# Changing a nanobody's interface with a recombinase domain

The target was a resolvase/invertase-type recombinase catalytic domain-containing protein from Kitasatospora phosalacinea.

Target sequence: MTDDFQPATGKTPPPAARAAVAYLDADLDVTSADLALRWCRLRASAEGWTLTRVITDPDPVHTADAEREGWREVVRLAASGALAGVITVNRSTLARCATDWDRVVAELAAHGTRLTTVRAHDLPVPAPGSL

Starting nanobody, numbered sequentially along the chain: QVQLVESGGGLVQAGGSLRLSCAASGSISGFYFMGWYRQAPGKQRELVAAIQDDGDTLYADSVKGRFTLSRDNAKNTVYLQMNSLKPEDTAVYYCNVLLRRSYWGQGTQVTVSS

A model of the two together, with the target as the first chain:
């Protein structure tokens, strides 16, 4: 992980906290969005991250990549070096299958940004067309 | 989809205890929160407690130390043990499951008399 690069020993301490964003489905109702954000804050705290923004797209898993304006902003922030992490509620927010999830993880990892869910070991994304 | 069956509400004196339960049925594979919200007359619905499938819990500050949320994954059921009840806890309590979308029960009344 690029964030594991060891600084030179000496007088400069490592950063006390690292920035993260929550990525949420804009179509969640207010109560569900509030709960999702509370869990994202707990997950960020467990990772040692500071949650600095909430970014959303409507129904992102069913929206073409080019039309996910919020996700494009997440990637832009990661590419600029601004993010240690991105937290979403579950894999099904961003991916229809494990291959799609792995692709999204790799996209952020190329910028040194870790993608995780509110649970450290999220369940597999269900097969397309399942309940 | 997901159906929620709540039980355990009622009338209790201040200082007493109640145990609410909520059983979820239907397609609940994948990630989910289960939990409880409450709504008192004239107030907005507020979070009481939520629990992930691994047992991690989250409580509103107003109920910490008095309420305990637990989960039986084999039964897809959550239990809210409410101790040291206060008149301020009087509300309709709603069970909630968050999967890809929220699912809500119809609510169960809890009334705490002084």

All structures and outcomes described here were predicted by computer, and none was measured in an experiment.

## CDR2 and CDR3 near target Trp39 and Ser32

The first design made the CDR2 change D56S, which was predicted to leave affinity about the same. The binder's Asp56 had rested against target Trp39, whereas the smaller serine only grazed it, and binder Phe31 lost its contact with target Val89. Neither those contacts nor the negative charge seemed to matter much here. The starting nanobody remained the reference, the best design so far and the basis for the next change.

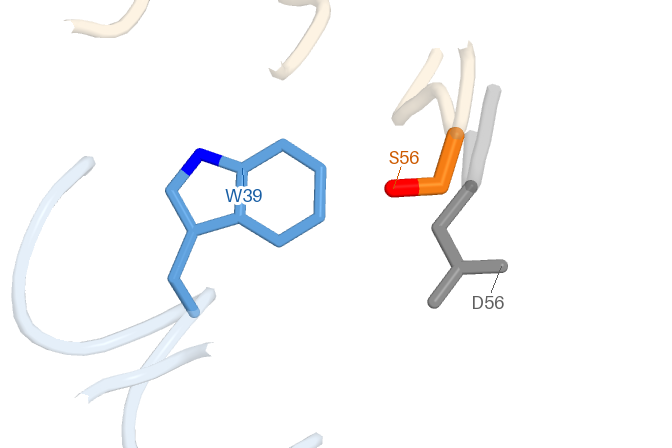
D56S beside target Trp39, with the old side chain in gray, the new one in orange and target residues in blue. Only one of the repeated predictions is pictured each time, with dashes for its possible hydrogen bonds; the description keeps to bonds found in a majority of the models.

L98H, in CDR3, was expected to enhance affinity. The binder's Leu98 had made only glancing contact with target Leu28 and Ser32. Histidine sat against Ser32 and formed a hydrogen bond with it. A leucine side chain has nothing to offer a hydroxyl group as a bonding partner, so the ring nitrogens of histidine probably suited this polar spot better. This design became the reference.

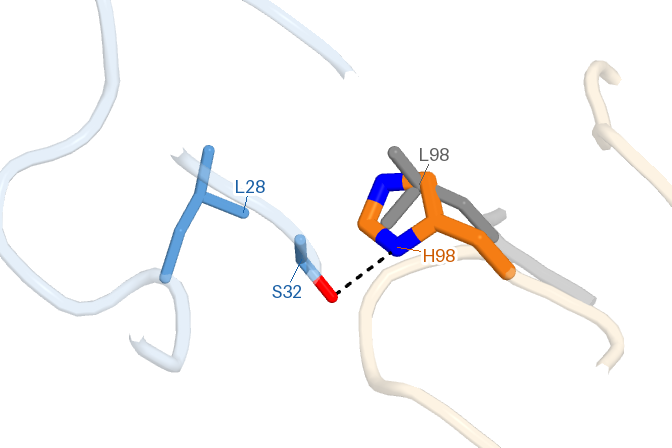
L98H with target Leu28 and Ser32.

With Q52L in CDR2, the nanobody was predicted to bind more weakly. The binder's Gln52 had lain against target Trp39 while hydrogen bonding to the backbone of target Val118. Leucine touched Trp39, Val118 and Arg119 but could not make that bond. Elsewhere, binder Phe33 reached target Val89, and binder Leu58 lost target Leu42. The added nonpolar contact apparently did not repay the loss of a backbone hydrogen bond, and Gln52 was kept.

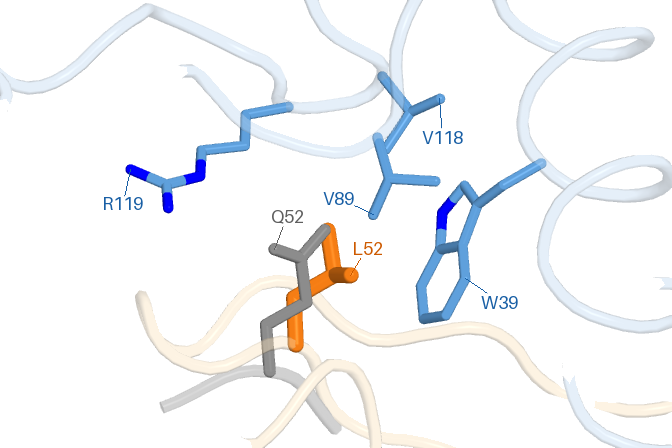
Q52L among target Trp39, Val89, Val118 and Arg119, with the old binder laid onto the new pose.

## The surface around target Leu35 and Trp39

The CDR1 change F33L was computed to be strongly unfavorable. The binder's Phe33 had been nestled against target Leu35, Trp39 and Val118, and with leucine in its place the complex could not be modelled reliably. Both side chains are hydrophobic, which suggested that the breadth and flat shape of the aromatic ring mattered on this patch. The reference kept Phe33.

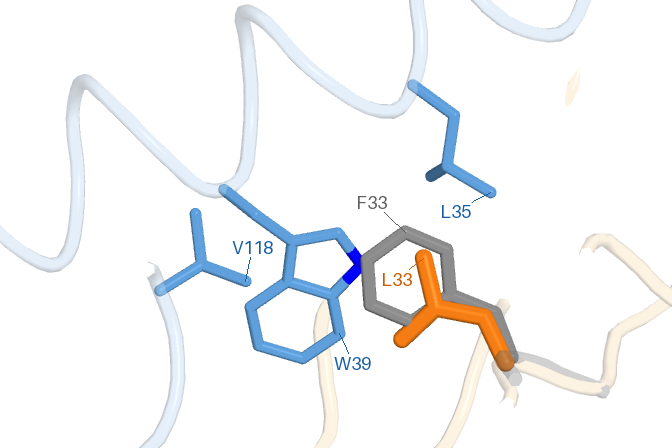
F33L near target Leu35, Trp39 and Val118, with the variant laid onto the earlier design's pose.

For A50Y, in CDR2, the predicted effect was strongly negative. The binder's Ala50 had touched target Leu35, and the much larger tyrosine reached no additional target residue. Binder Phe33 gained target Val89 and binder Asp56 bonded to the backbone of target Ala120, but binder Leu58 again lost target Leu42. The ring may have crowded a site suited to a methyl group. The change was discarded.

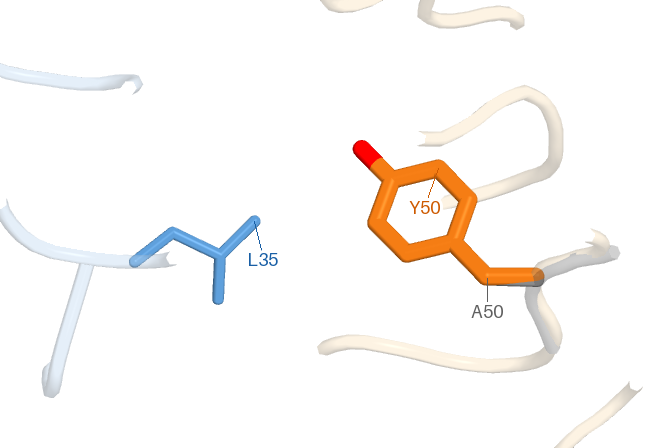
A50Y beside target Leu35, with the old binder laid onto the new pose.

The next design combined Q52M, D56S and S102N, and was expected to reduce affinity sharply. Like leucine before it, binder Met52 touched target Trp39, Val118 and Arg119 without the backbone hydrogen bond. Binder Ser56 stayed against Trp39, and Asn102 in CDR3 preserved the hydrogen bonds that serine had made to target Asp29 and Ser32. The pose shifted, bringing binder Tyr32 against target Asn90. The missing bond at position 52 was a plausible contributor, but the loss could not be assigned to one change. None of the three was carried forward.

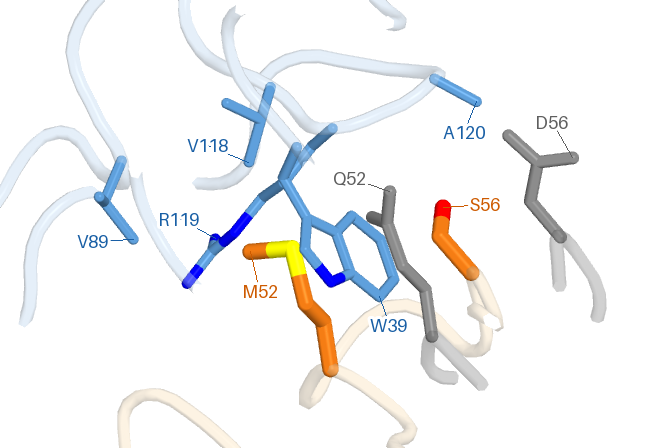
Q52M and D56S with target Trp39, Val89, Val118, Arg119 and Ala120.

L58W, also in CDR2, was predicted to make binding much weaker. The binder's Leu58 had fitted against Arg38, Trp39 and Leu42 on a target helix, and the tryptophan variant yielded no dependable binding arrangement. A rigid double ring was probably too bulky for a surface that leucine already covered, so Leu58 stayed.

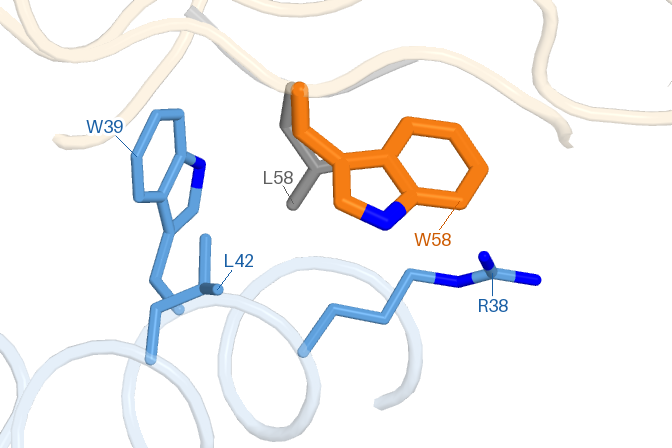
L58W near target Arg38, Trp39 and Leu42, with the variant laid onto the earlier design's pose.

A50V was expected to hurt. Valine kept the contact that binder Ala50 had with target Leu35 and added one with Trp39, yet binder Ser102, over in CDR3, lost its hydrogen bond to target Ser32. Even a modest increase in bulk may have altered how the nanobody sat, at a cost elsewhere in the interface. The reference was unchanged.

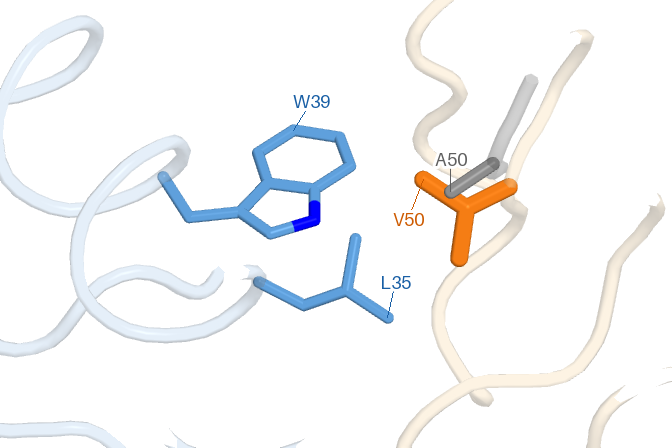
A50V with target Leu35 and Trp39.

## CDR3 and CDR1 near target Leu28 and Asp29

The predicted effect of S102R was severely negative. The binder's Ser102 had hydrogen bonded to target Asp29 and Ser32, while the arginine variant could not be placed on the target with any certainty. Arginine often pairs well with aspartate, but its long side chain probably could not fit where a short hydroxyl bonded at close range. Ser102 was retained.

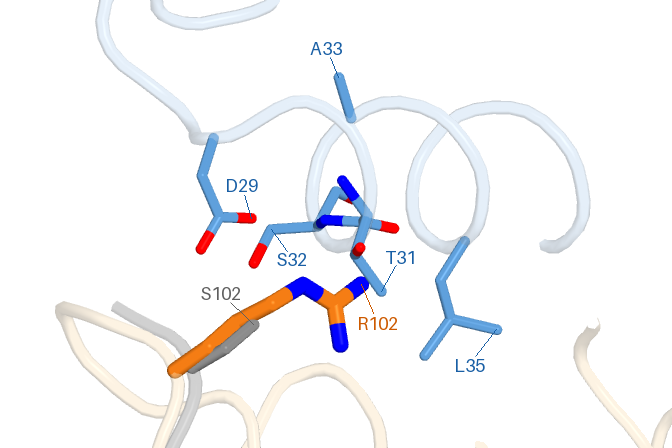
S102R near target Asp29, Thr31, Ser32, Ala33 and Leu35, with the variant laid onto the earlier design's pose.

Y32M, in CDR1, was computed to be favorable. The binder's Tyr32 had made no consistent contact with the target, whereas methionine settled against target Leu28 and Val89. Its flexible, nonpolar chain likely reached a hydrophobic spot that the stiff ring could not use. CDR2 adjusted too: binder Ala50 met target Trp39, Gln52 met target Arg119, and Asp56 exchanged its packing against Trp39 for a hydrogen bond. This design, carrying L98H and Y32M, became the reference.

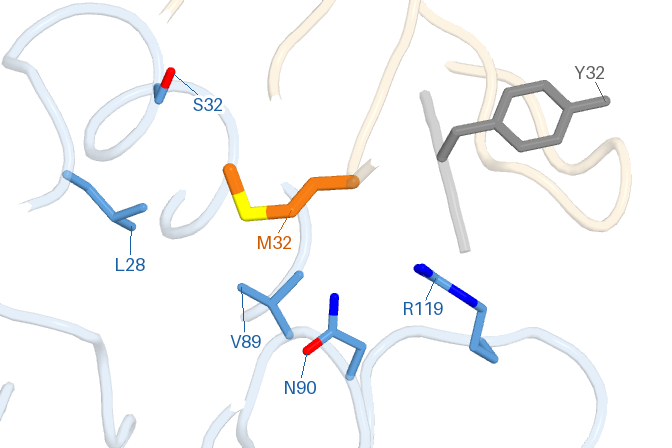
Y32M among target Leu28, Ser32, Val89, Asn90 and Arg119.

## CDR2 and the neighboring loops

A50T was expected to hurt considerably. Threonine touched target Leu35 and Trp39, just as binder Ala50 did in the reference. However, binder Gln52 lost target Arg119, and binder Asp56 went from hydrogen bonding with Trp39 back to simply resting against it. Tyrosine, valine and threonine had all done worse than alanine, pointing to limited room, and a hydroxyl in hydrophobic surroundings may have added to the cost. Ala50 remained.

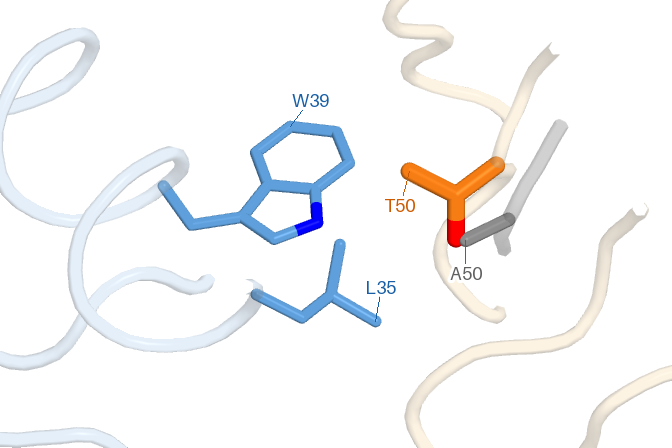
A50T with target Leu35 and Trp39.

T57H was computed to be highly unfavorable. The binder's Thr57 had only brushed target Trp39, and histidine found no lasting contact at all. Its neighbor Leu58 lost target Leu42, hinting at an indirect disturbance of CDR2, but the contacts did not explain so large an effect. The change was dropped.

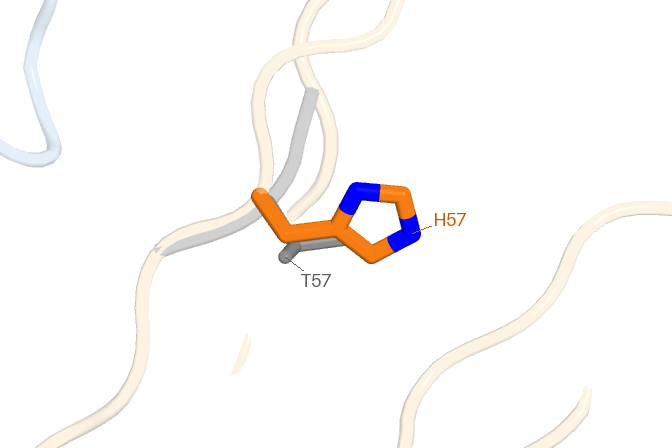
T57H, with the old binder laid onto the new pose and no target residue close enough to be drawn.

A design with F33L, D53S and H98L was predicted to bind far more weakly. In the reference, binder Phe33 had covered target Leu35, Ala36 and Trp39, and binder Asp53 had formed a salt bridge with target Arg119. Binder His98 had touched target Thr31, Ser32 and Leu35, with a hydrogen bond to Ser32. The variant gave no trustworthy model of the complex. F33L alone had already had that result, and H98L undid an earlier gain, so nothing separate could be learned about D53S. The reference stood.

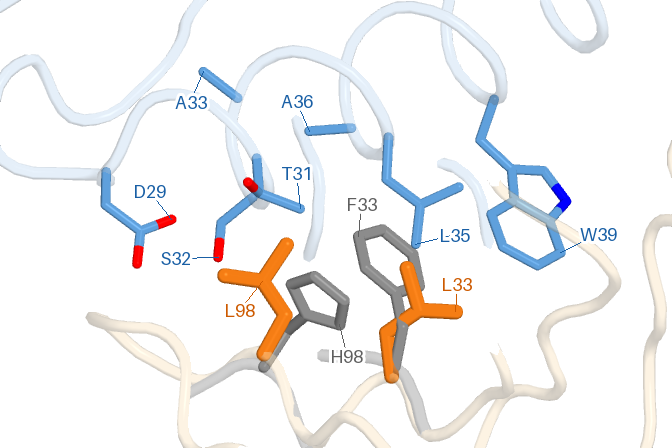
F33L and H98L near target Ser32, Leu35, Ala36 and Trp39, with the variant laid onto the earlier design's pose.

Together, D54H, L58F and L99A were expected to reduce affinity greatly. The binder's Asp54 had hydrogen bonded to the backbone of target Ala120, but histidine held no steady contact. Binder Phe58 kept target Trp39 while losing Arg38 and Leu42, and binder Ala99 merely skimmed target Leu28, as leucine had. The pose moved, separating binder Ala50 from target Leu35 and breaking the binder's Asp56 bond to target Trp39 and its Ser102 backbone bond to target Asp29. The result was consistent with aromatic rings fitting poorly at position 58, although it did not isolate that change. All three were set aside.

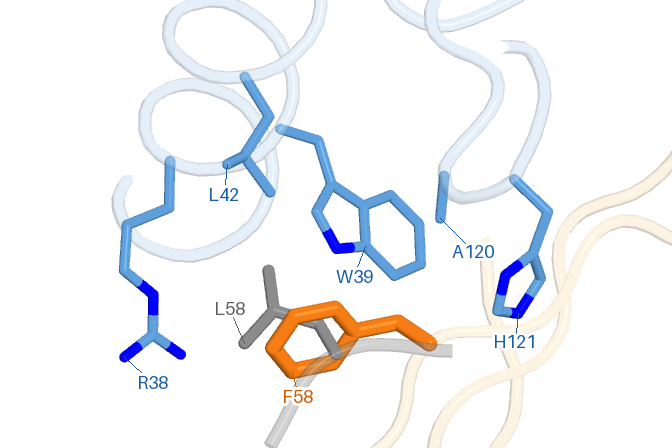
L58F with target Arg38, Trp39, Leu42, Ala120 and His121.

The combination of D54E, D56S and T57I was expected to help. Binder Glu54 gave up aspartate's bond to the target Ala120 backbone, hydrogen bonded to target Thr117, and lay against Thr117, Arg119 and Pro126. Binder Ser56 replaced a hydrogen bond to target Trp39 with packing against Trp39 and Arg119, while Ile57, like threonine, scarcely reached Trp39.

The pose shifted as well. Binder Phe33 gained target Ser32 and Val89, and binder His98 lost target Thr31. Binder Gln52 left target Arg119 and moved its hydrogen bond from the backbone of target Val118 to that of Val89. Glutamate's longer reach offered one explanation for the gain, and D56S alone had been neutral in the starting nanobody, but the credit belonged to the three changes as a set. This design became the reference.

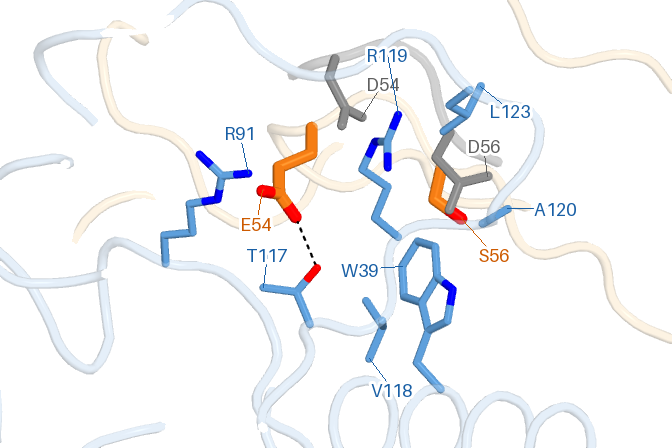
D54E and D56S near target Trp39, Thr117, Val118, Arg119 and Ala120, with the old binder laid onto the new pose.

## What this target wants from a binder

The best design overall carried Y32M, D54E, D56S, T57I and L98H. It was predicted to bind much more tightly than the starting nanobody, and its interface was modelled with confidence.

Final sequence: QVQLVESGGGLVQAGGSLRLSCAASGSISGFMFMGWYRQAPGKQRELVAAIQDEGSILYADSVKGRFTLSRDNAKNTVYLQMNSLKPEDTAVYYCNVHLRRSYWGQGTQVTVSS

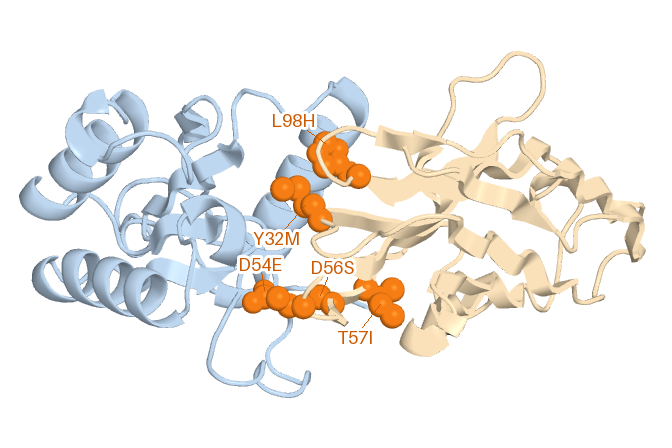
The final complex, with the target in pale blue, the binder in pale orange and the side chains that differ from the start as orange spheres.

The predictions favored a closely fitted hydrophobic center over target Leu35, Trp39 and Leu42: an aromatic phenylalanine at binder position 33, a small alanine at 50 and leucine at 58. Flexible methionine at 32 extended this coverage to target Leu28 and Val89. The binder's framework residues Tyr37, Leu47 and Trp104 also touched the target but were never varied.

Around that center, the predictions favored hydrogen bonding side chains of suitable length. Binder His98 and Ser102 served target Ser32, with Ser102 also bonding to Asp29, and binder Gln52 engaged the target backbone. Binder Asp53 ended up bonded to target Asn90, having earlier paired with Arg119. Glu54, reaching target Thr117, was favored in company with Ser56 and Ile57.

The predictions argued against enlarging binder position 50, putting aromatic rings at 58, replacing Phe33 with leucine, making 52 nonpolar, and placing histidine at 57 or arginine at 102. Extra contacts alone were a poor guide, since several changes that added them also cost a hydrogen bond and were computed to be unfavorable.